The target was a bacterial PqqD family protein: MTTGTKIYEGGRGLGGAQVTVDGQPLDPRFDVRTFSPMGFEWTYEGDAPRQLALALLCDHLGDPARALALTEDFMRRVVAELDNAWMLTSEEIEAALPR

The starting nanobody, numbered sequentially along its chain, was: QVQLVESGGALVQPGGSLRLSCAASGFTVRDHVMRWYRQAPGKEREWVAGMLKYSDITSYEDSVKGRFTISRDDARNTVYLQMNSLKPEDTAVYYCNVLIDEFYWGQGTQVTVSS

The two are predicted to dock like this:
């Protein structure tokens, strides 16, 4: 783990999808918006992938309003294209954002 | 079987340039996120650059931004790291990486930047 860089990871275990940031469970941020009460999904477009996009952006940006505004684009361009096991750095998330 | 083979590491003077290559087999590089890492002696391996699949979205660790460029050649199934304005602190073994079902690493290629 590099100084200043956050590591987001997703994978599937016996209990289903698991997503972490620096080894800790990623908050789905239902307080900001609930797209999917079932939690996170990826590899396709949909409400559970939107929930993951929102959660990643909220954690990375620290700005829920901006994260919400970017959610749909980030879901389509990044979350929908993830592999079943995936990793993203905070720099990779930033690079995927529009200017 | 997934295999990554890095090459192009060398001894260079500060300010110099190198291009590293990562030849991949057992998978198609375009279909996965490809990354470069490096490890200096006595330190943990650290992420350097990444390229998202199916896209030209690239990203870099802050200390190399503007100096290093990741790219790929889909026809050769190869990923590159162009390193310009090299500094002594860039001295490390550089590794290519892919995550499919688990992390796969090459053997690494040594880059040494010194006078």
């Amino acid at each position: 783990m590099t100084t200043g860089t956050k590591i987001y990871e997703g994978g599937r275990g016996l209990g289903g999808a698991q997503v972490t940031v620096d080894g800790q469970p990623l908050d789905p941020r239902f307080d900001v918006r609930t797209f999917s009460p079932m939690g996170f999904e990826w590899t396709y477009e949909g409400d559970a992938p939107r929930q993951l996009a929102l959660a990643l952006l909220c954690d990375h940006l620290g700005d829920p309003a901006r994260a919400l505004a970017l959610t749909e684009d980030f879901m389509r361009r990044v979350v929908a294209e993830l592999d079943n096991a995936w990793m993203l750095t905070s720099e990779e998330i930033e690079a995927a954002l529009p200017r | 079987q997934v295999q990554l083979v890095e090459s192009g590491g060398a001894l260079v003077q500060p300010g110099g340039s190198l291009r590293l290559s990562c030849a991949a087999s057992g998978f198609t590089v375009r279909d996965h996120v490809m990354r470069w890492y490096r490890q200096a002696p006595g330190k943990e391996r650290e992420w350097v650059a990444g390229m998202l699949k199916y896209s030209d979205i690239t990203s870099y660790e802050d200390s190399v931004k503007g100096r290093f460029t990741i790219s790929r050649d889909d026809a050769r199934n190869t990923v590159y790291l162009q390193m310009n304005s090299l500094k002594p602190e860039d001295t490390a073994v550089y590794y290519c990486n892919v995550l499919i079902d688990e992390f796969y690493w090459g053997q690494g290629t040594q880059v040494t930047v010194s006078s």

All structures and outcomes here are a model's predictions, plausible but never checked by experiment.

The first candidate combined Asp31Asn, Ser59Pro and Ile100Leu, and was predicted to be deleterious. Ser59, in CDR2, had rested against the target's Glu91 and Glu92, while the other two residues only grazed the target. Proline may have distorted the backbone there, but the model could not place this nanobody reliably, and the starting design remained the current lead.

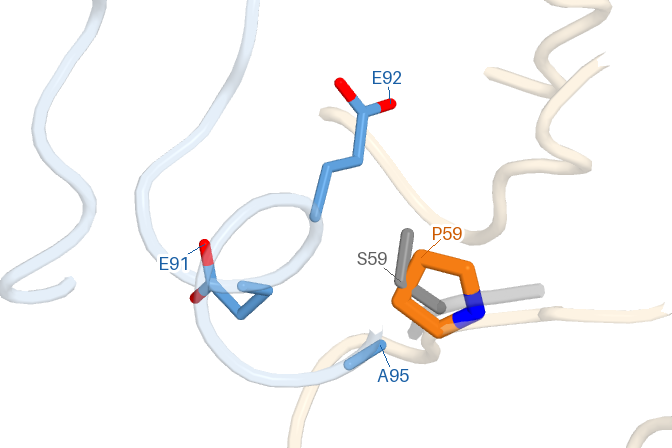
Ser59Pro near Glu91, Glu92 and Ala95, with the old side chain gray, the new one orange and target residues blue. Only one of the repeated predictions is pictured each time, with dashes for its possible hydrogen bonds; the description keeps to bonds found in a majority of the models.

Leu99Gly alone was also predicted to be deleterious. This CDR3 leucine had covered the target's Ala85, Trp86 and Met87. Without its side chain no dependable binding mode emerged, suggesting that the starting design relied on that hydrophobic contact.

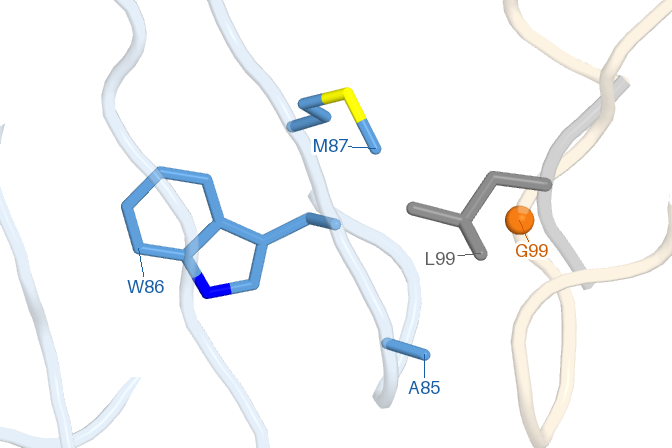
Leu99Gly beside the target's Ala85, Trp86 and Met87.

For Leu52Asn, Tyr54Val and Ile100Asn together, the prediction was deleterious. The original residues had only brushed the target: Leu52 at Leu88 and Ala96, Tyr54 at Glu81, and Ile100 at Ala85. Such light contacts did not explain why the complex became uncertain.

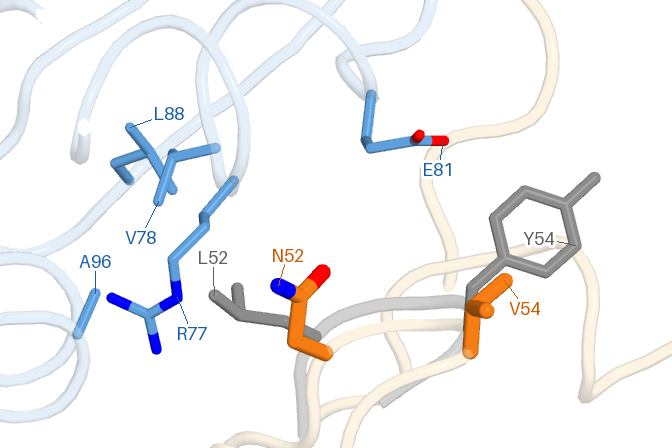
Leu52Asn and Tyr54Val, overlaid on the earlier pose, near the target's Glu81, Leu88 and Ala96.

Tyr54Arg, in CDR2, was predicted to be neutral and was not kept. Arginine might have paired with the target's Glu81, which the tyrosine had skimmed, but it found no stable partner. The nanobody's His32 also lost its hydrogen bond to the target's Asp83.

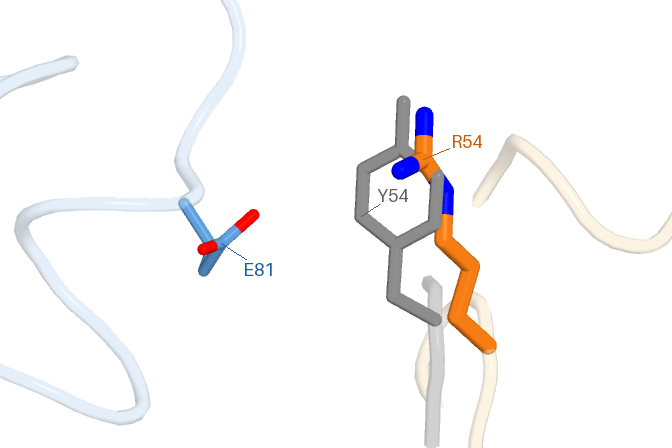
Tyr54Arg near the target's Glu81.

Next came Val33Ile, Ile57Leu and Leu99Arg, a combination predicted to be deleterious. Val33 had been marginal, but Ile57 had lain against the target's helical Ala95 and Ala96. A charge replacing Leu99 plausibly suited the nonpolar Met87 patch poorly, though no trustworthy pose was available to show it.

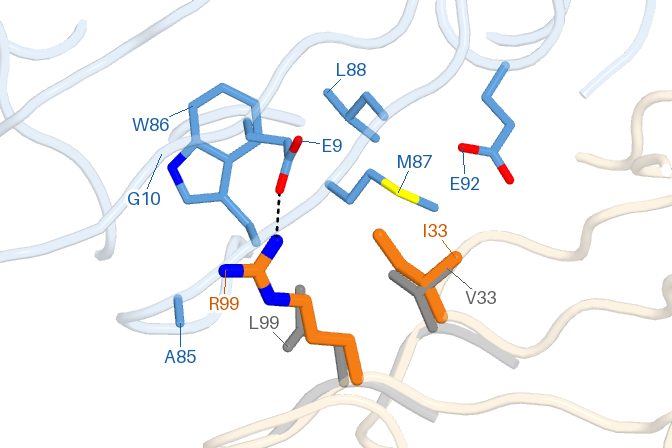
Leu99Arg and Val33Ile near the target's Ala85, Trp86, Met87 and Glu92.

With His32Arg, in CDR1, the predicted effect was neutral. A hydrogen bond to the target's Asp83 became a salt bridge, so this loop aspartate apparently accepted either partner about equally. The histidine stayed.

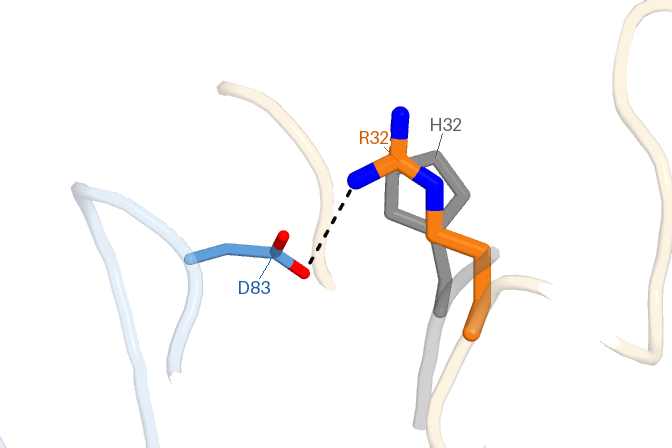
His32Arg beside the target's Asp83.

Asp31Glu, Val33Trp and Arg35Gln were together predicted to be strongly deleterious. Of these CDR1 residues, Arg35 had done the most, lying against the target's Met87, hydrogen bonding to its backbone and forming a salt bridge with Glu92. Glutamine could not supply that charge, and tryptophan may have crowded the site. No reliable complex emerged.

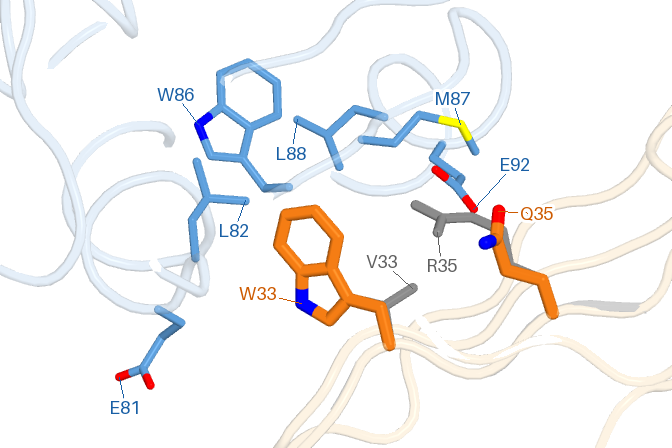
Val33Trp and Arg35Gln, overlaid on the earlier pose, near the target's Met87, Leu88 and Glu92.

A candidate carrying Asp31Glu, Arg35Ile and Leu99Gly was likewise predicted to be highly deleterious, and could not be placed convincingly. Isoleucine offered neither of Arg35's polar interactions. Because the result was worse than for Leu99Gly alone, losing the arginine probably added to the damage, although Asp31Glu could not be excluded.

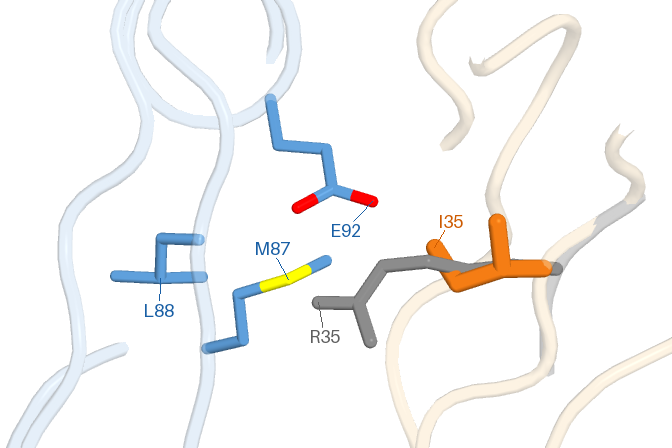
Arg35Ile, overlaid on the earlier pose, near the target's Met87, Leu88 and Glu92.

The combination of Tyr54Arg, Ile100Leu and Phe103His was predicted to be strongly beneficial, and became the current lead. Arg54 and Leu100 merely grazed the target's Glu81 and Ala85, like their predecessors. His103, in CDR3, touched Met87 more lightly than the phenylalanine had, while the nanobody's Leu52 settled against the target's Glu92. These modest shifts hardly explained so large a gain, and no single replacement could be credited.

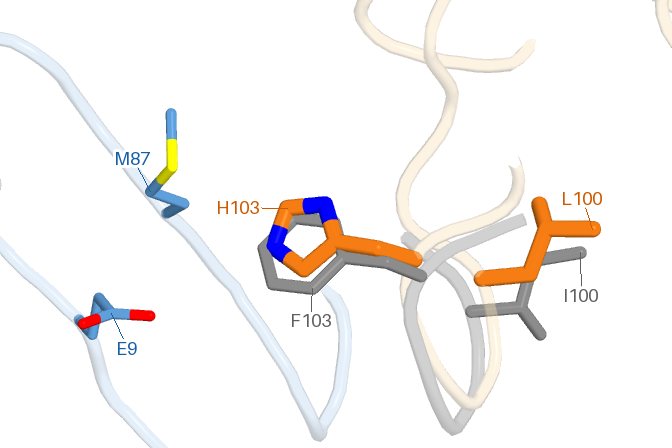
Phe103His and Ile100Leu with the target's Glu9 and Met87.

Val33Asn, added to that design, was predicted to be beneficial and was carried forward. The valine had skimmed the target's Glu92, whereas the asparagine lightly met Met87 and Leu88. A small polar amide may have suited the edge of this strand better, although no new hydrogen bond appeared.

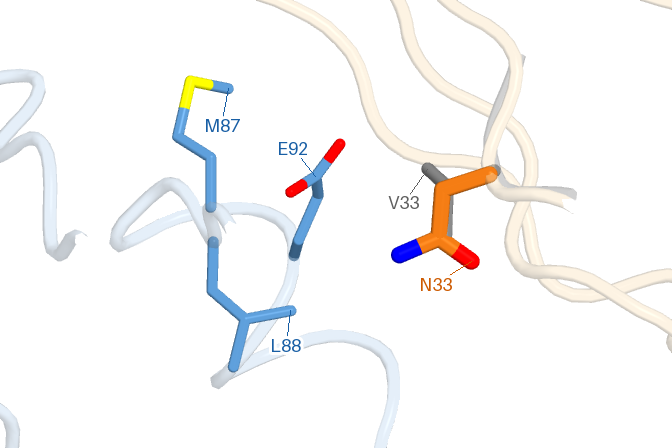
Val33Asn near the target's Met87, Leu88 and Glu92.

The prediction for Leu100Lys was neutral, so leucine remained. Both residues made only glancing contact with the target's Ala85, suggesting that this CDR3 side chain contributed little directly.

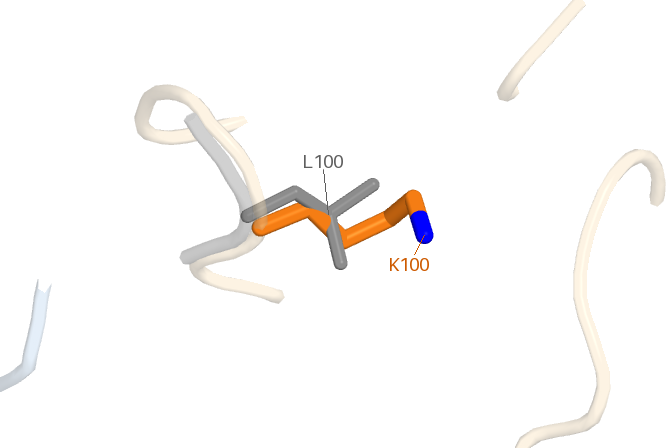
Leu100Lys, with no target residue close enough to be drawn.

Leu52Ala, Ser59Gly and Leu100Met made a candidate predicted to be severely deleterious. Leu52 had leaned on the target's Glu92, and Ser59 on both Glu91 and Glu92. Trimming the two probably stripped away support along that helix, and the nanobody's position became uncertain.

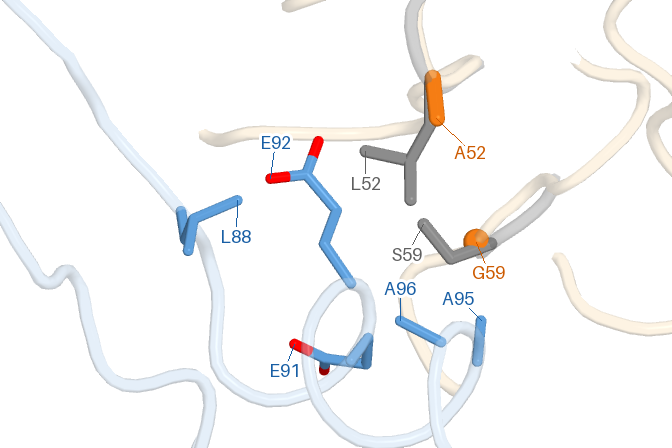
Ser59Gly and Leu52Ala, overlaid on the earlier pose, near the target's Glu91, Glu92 and Ala96.

Leu52Gly, Ser59Pro and Leu100Ile were also predicted to be strongly deleterious, again without a credible pose. The same CDR2 contacts were at stake: glycine removed the leucine's bulk, and proline removed the serine's hydroxyl while constraining the backbone. Their separate effects could not be distinguished.

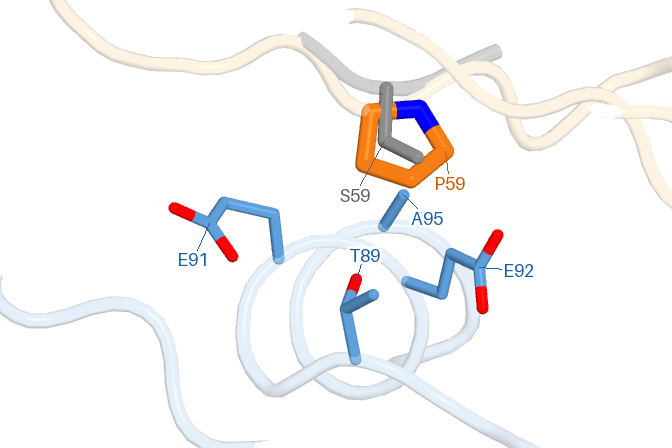
Ser59Pro, overlaid on the earlier pose, near the target's Thr89, Glu91, Glu92 and Ala95.

When Asn33Arg, Gly50Tyr and Leu99Tyr were introduced, the predicted effect was highly deleterious. Each added bulk close to the target, Asn33 having bordered Met87 and Leu88, Gly50 Glu92, and Leu99 the stretch from Ala85 to Met87. Crowding was a reasonable explanation, though no firm structure supported it.

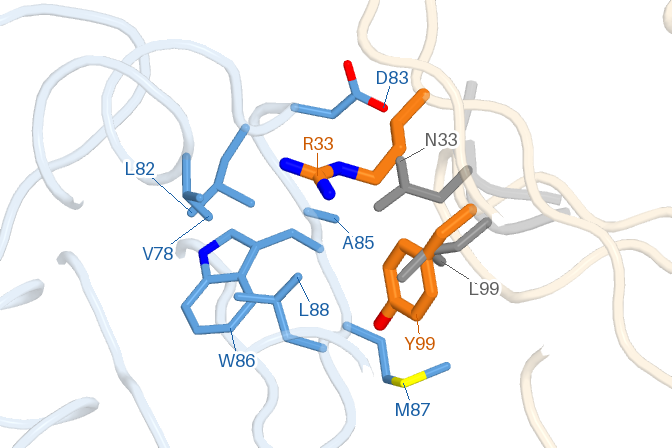
Leu99Tyr and Asn33Arg near the target's Ala85, Trp86, Met87 and Leu88.

Ser55Gly, Leu99Gly and Glu102Val were predicted to be beneficial together, and this candidate became the current lead. Position 55 stayed clear of the target. Gly99 gave up the leucine's packing and only grazed the target's Asp83 and Ala85, while Val102 came lightly against Ala85. The nanobody's His32 gained packing and a hydrogen bond with Asp83, and its framework Trp47 shifted from Glu91 and Glu92 toward Ile7, although Lys53 lost its salt bridge to Asp83.

Leu99Gly had been unfavorable in the starting design, so its effect may have depended on its neighbors. Perhaps the nanobody could now settle differently, or removing Glu102's charge near an acidic target outweighed the loss.

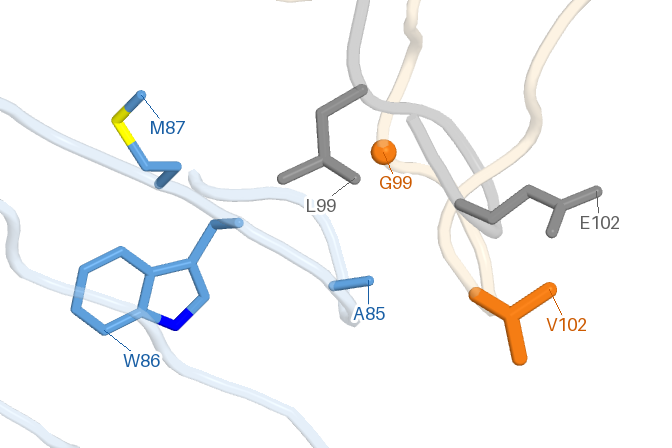
Leu99Gly and Glu102Val near the target's Ala85, Trp86 and Met87.

Lys53Trp, Thr58Val and Asp101Tyr were collectively predicted to be strongly deleterious. Lys53 had held the target's Glu81 through a salt bridge and a hydrogen bond to its backbone. Tryptophan lay against Val78, Glu81 and Leu82 but made neither bond. Val58 lost a faint contact with Glu91, Tyr101 remained peripheral, and the nanobody's Trp47 swung from Ile7 and Met87 back to Glu91 and Glu92. The added hydrophobic surface apparently could not compensate for the lost polar bonds.

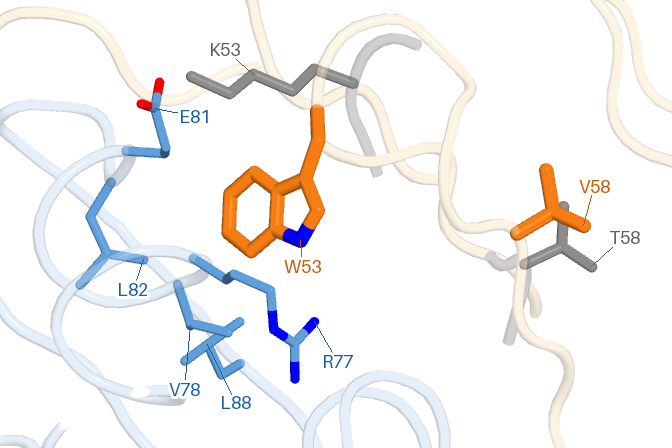
Lys53Trp and Thr58Val with the target's Val78, Glu81 and Leu82.

A large deleterious effect was predicted for Ser59Asn, Asp101Trp and His103Met. In the current lead, Ser59 donated a hydrogen bond to the target's Glu92, His103 rested on Ala85 and Trp86, and Asp101 skirted Asn84 and Ala85. Disturbing the helix and loop contacts at once may have been why no clear binding mode survived.

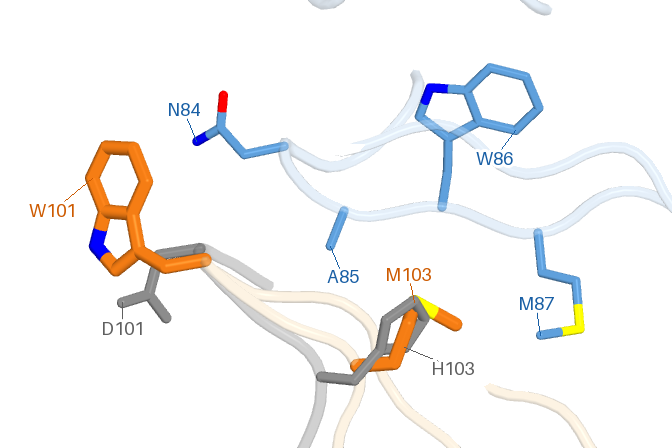
His103Met and Asp101Trp near the target's Asn84, Ala85, Trp86 and Met87.

Lys53Arg, Gly99Trp and His103Val gave a candidate predicted to be severely deleterious. Arg53 kept the salt bridge to the target's Glu81 but lost the bond to its backbone. Trp99 spread over Glu9, Ala85, Trp86 and Met87, while Val103 lost contact altogether. The nanobody's Trp47 again left Ile7 and Met87, so filling position 99 may have displaced more useful contacts.

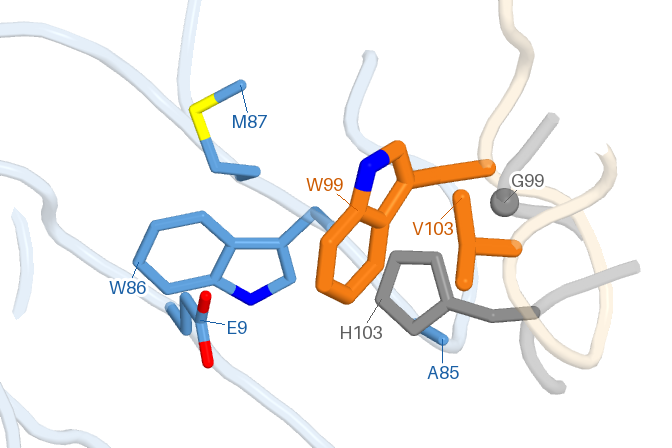
Gly99Trp and His103Val near the target's Glu9, Ala85, Trp86 and Met87.

For Leu52Tyr, Ile57Thr and Gly99Lys, the outcome was predicted to be strongly deleterious. Leu52 had covered the target's Glu92, and Ile57 had covered Glu92, Ala95 and Ala96. A bulkier ring and a smaller polar side chain probably fitted this helix poorly, and lysine put a charge at position 99, but the complex was too uncertain to apportion blame.

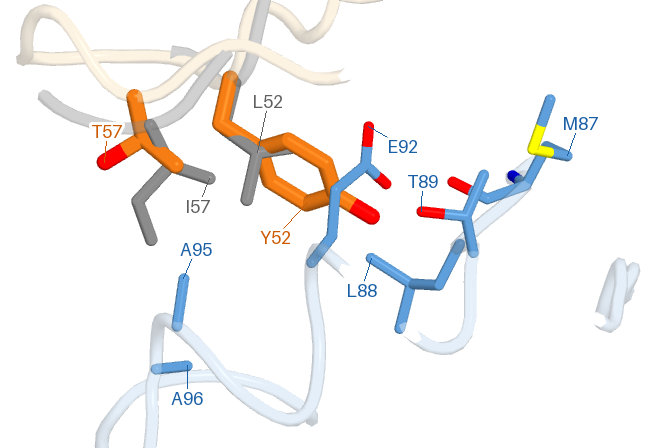
Ile57Thr and Leu52Tyr, overlaid on the earlier pose, near the target's Glu92, Ala95 and Ala96.

The best design carried Val33Asn, Tyr54Arg, Ser55Gly, Leu99Gly, Ile100Leu, Glu102Val and Phe103His. It was predicted to be far better than the start, with a confidently modelled interface, and its sequence was: QVQLVESGGALVQPGGSLRLSCAASGFTVRDHNMRWYRQAPGKEREWVAGMLKRGDITSYEDSVKGRFTISRDDARNTVYLQMNSLKPEDTAVYYCNVGLDVHYWGQGTQVTVSS

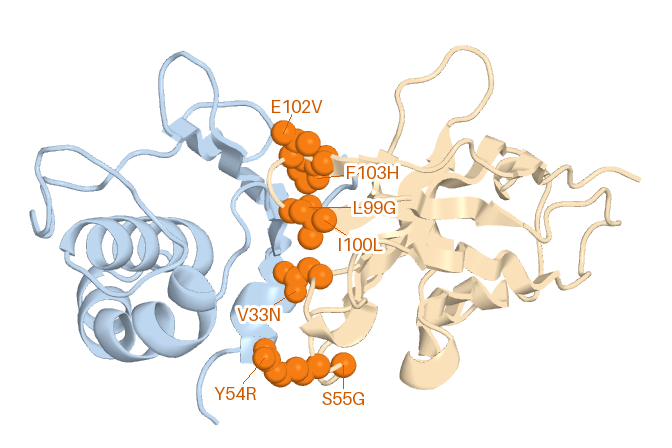
The final complex, with the target pale blue, the nanobody pale orange and the replaced side chains as orange spheres.

Overall, the predictions favored a binder that met the target's acidic residues with positive charges and hydrogen bond donors. Arg35 paired with Glu92 and the Met87 backbone, Lys53 with Glu81, framework Lys65 with Glu91, and histidine or arginine at position 32 with Asp83. Along the target's helix from Glu91 to Ala96, they favored aliphatic Leu52 and Ile57 beside a small, polar Ser59. The nanobody's aromatic Trp47 covered the target's Thr5, Ile7, Met87 and Thr89, and a small amide at position 33 suited the strand edge.

In CDR3, His103 lay against the target's Ala85 and Trp86, while Leu100 bonded backbone to backbone with Asn84 and Ala85, which probably left room for other side chains there. Position 99 depended on context, with leucine favored at the start and glycine accommodated later. The predictions argued against replacing Arg35 or Lys53, reshaping positions 52, 57 and 59, and putting aromatic bulk or charge at 99, although these warnings came from combined replacements.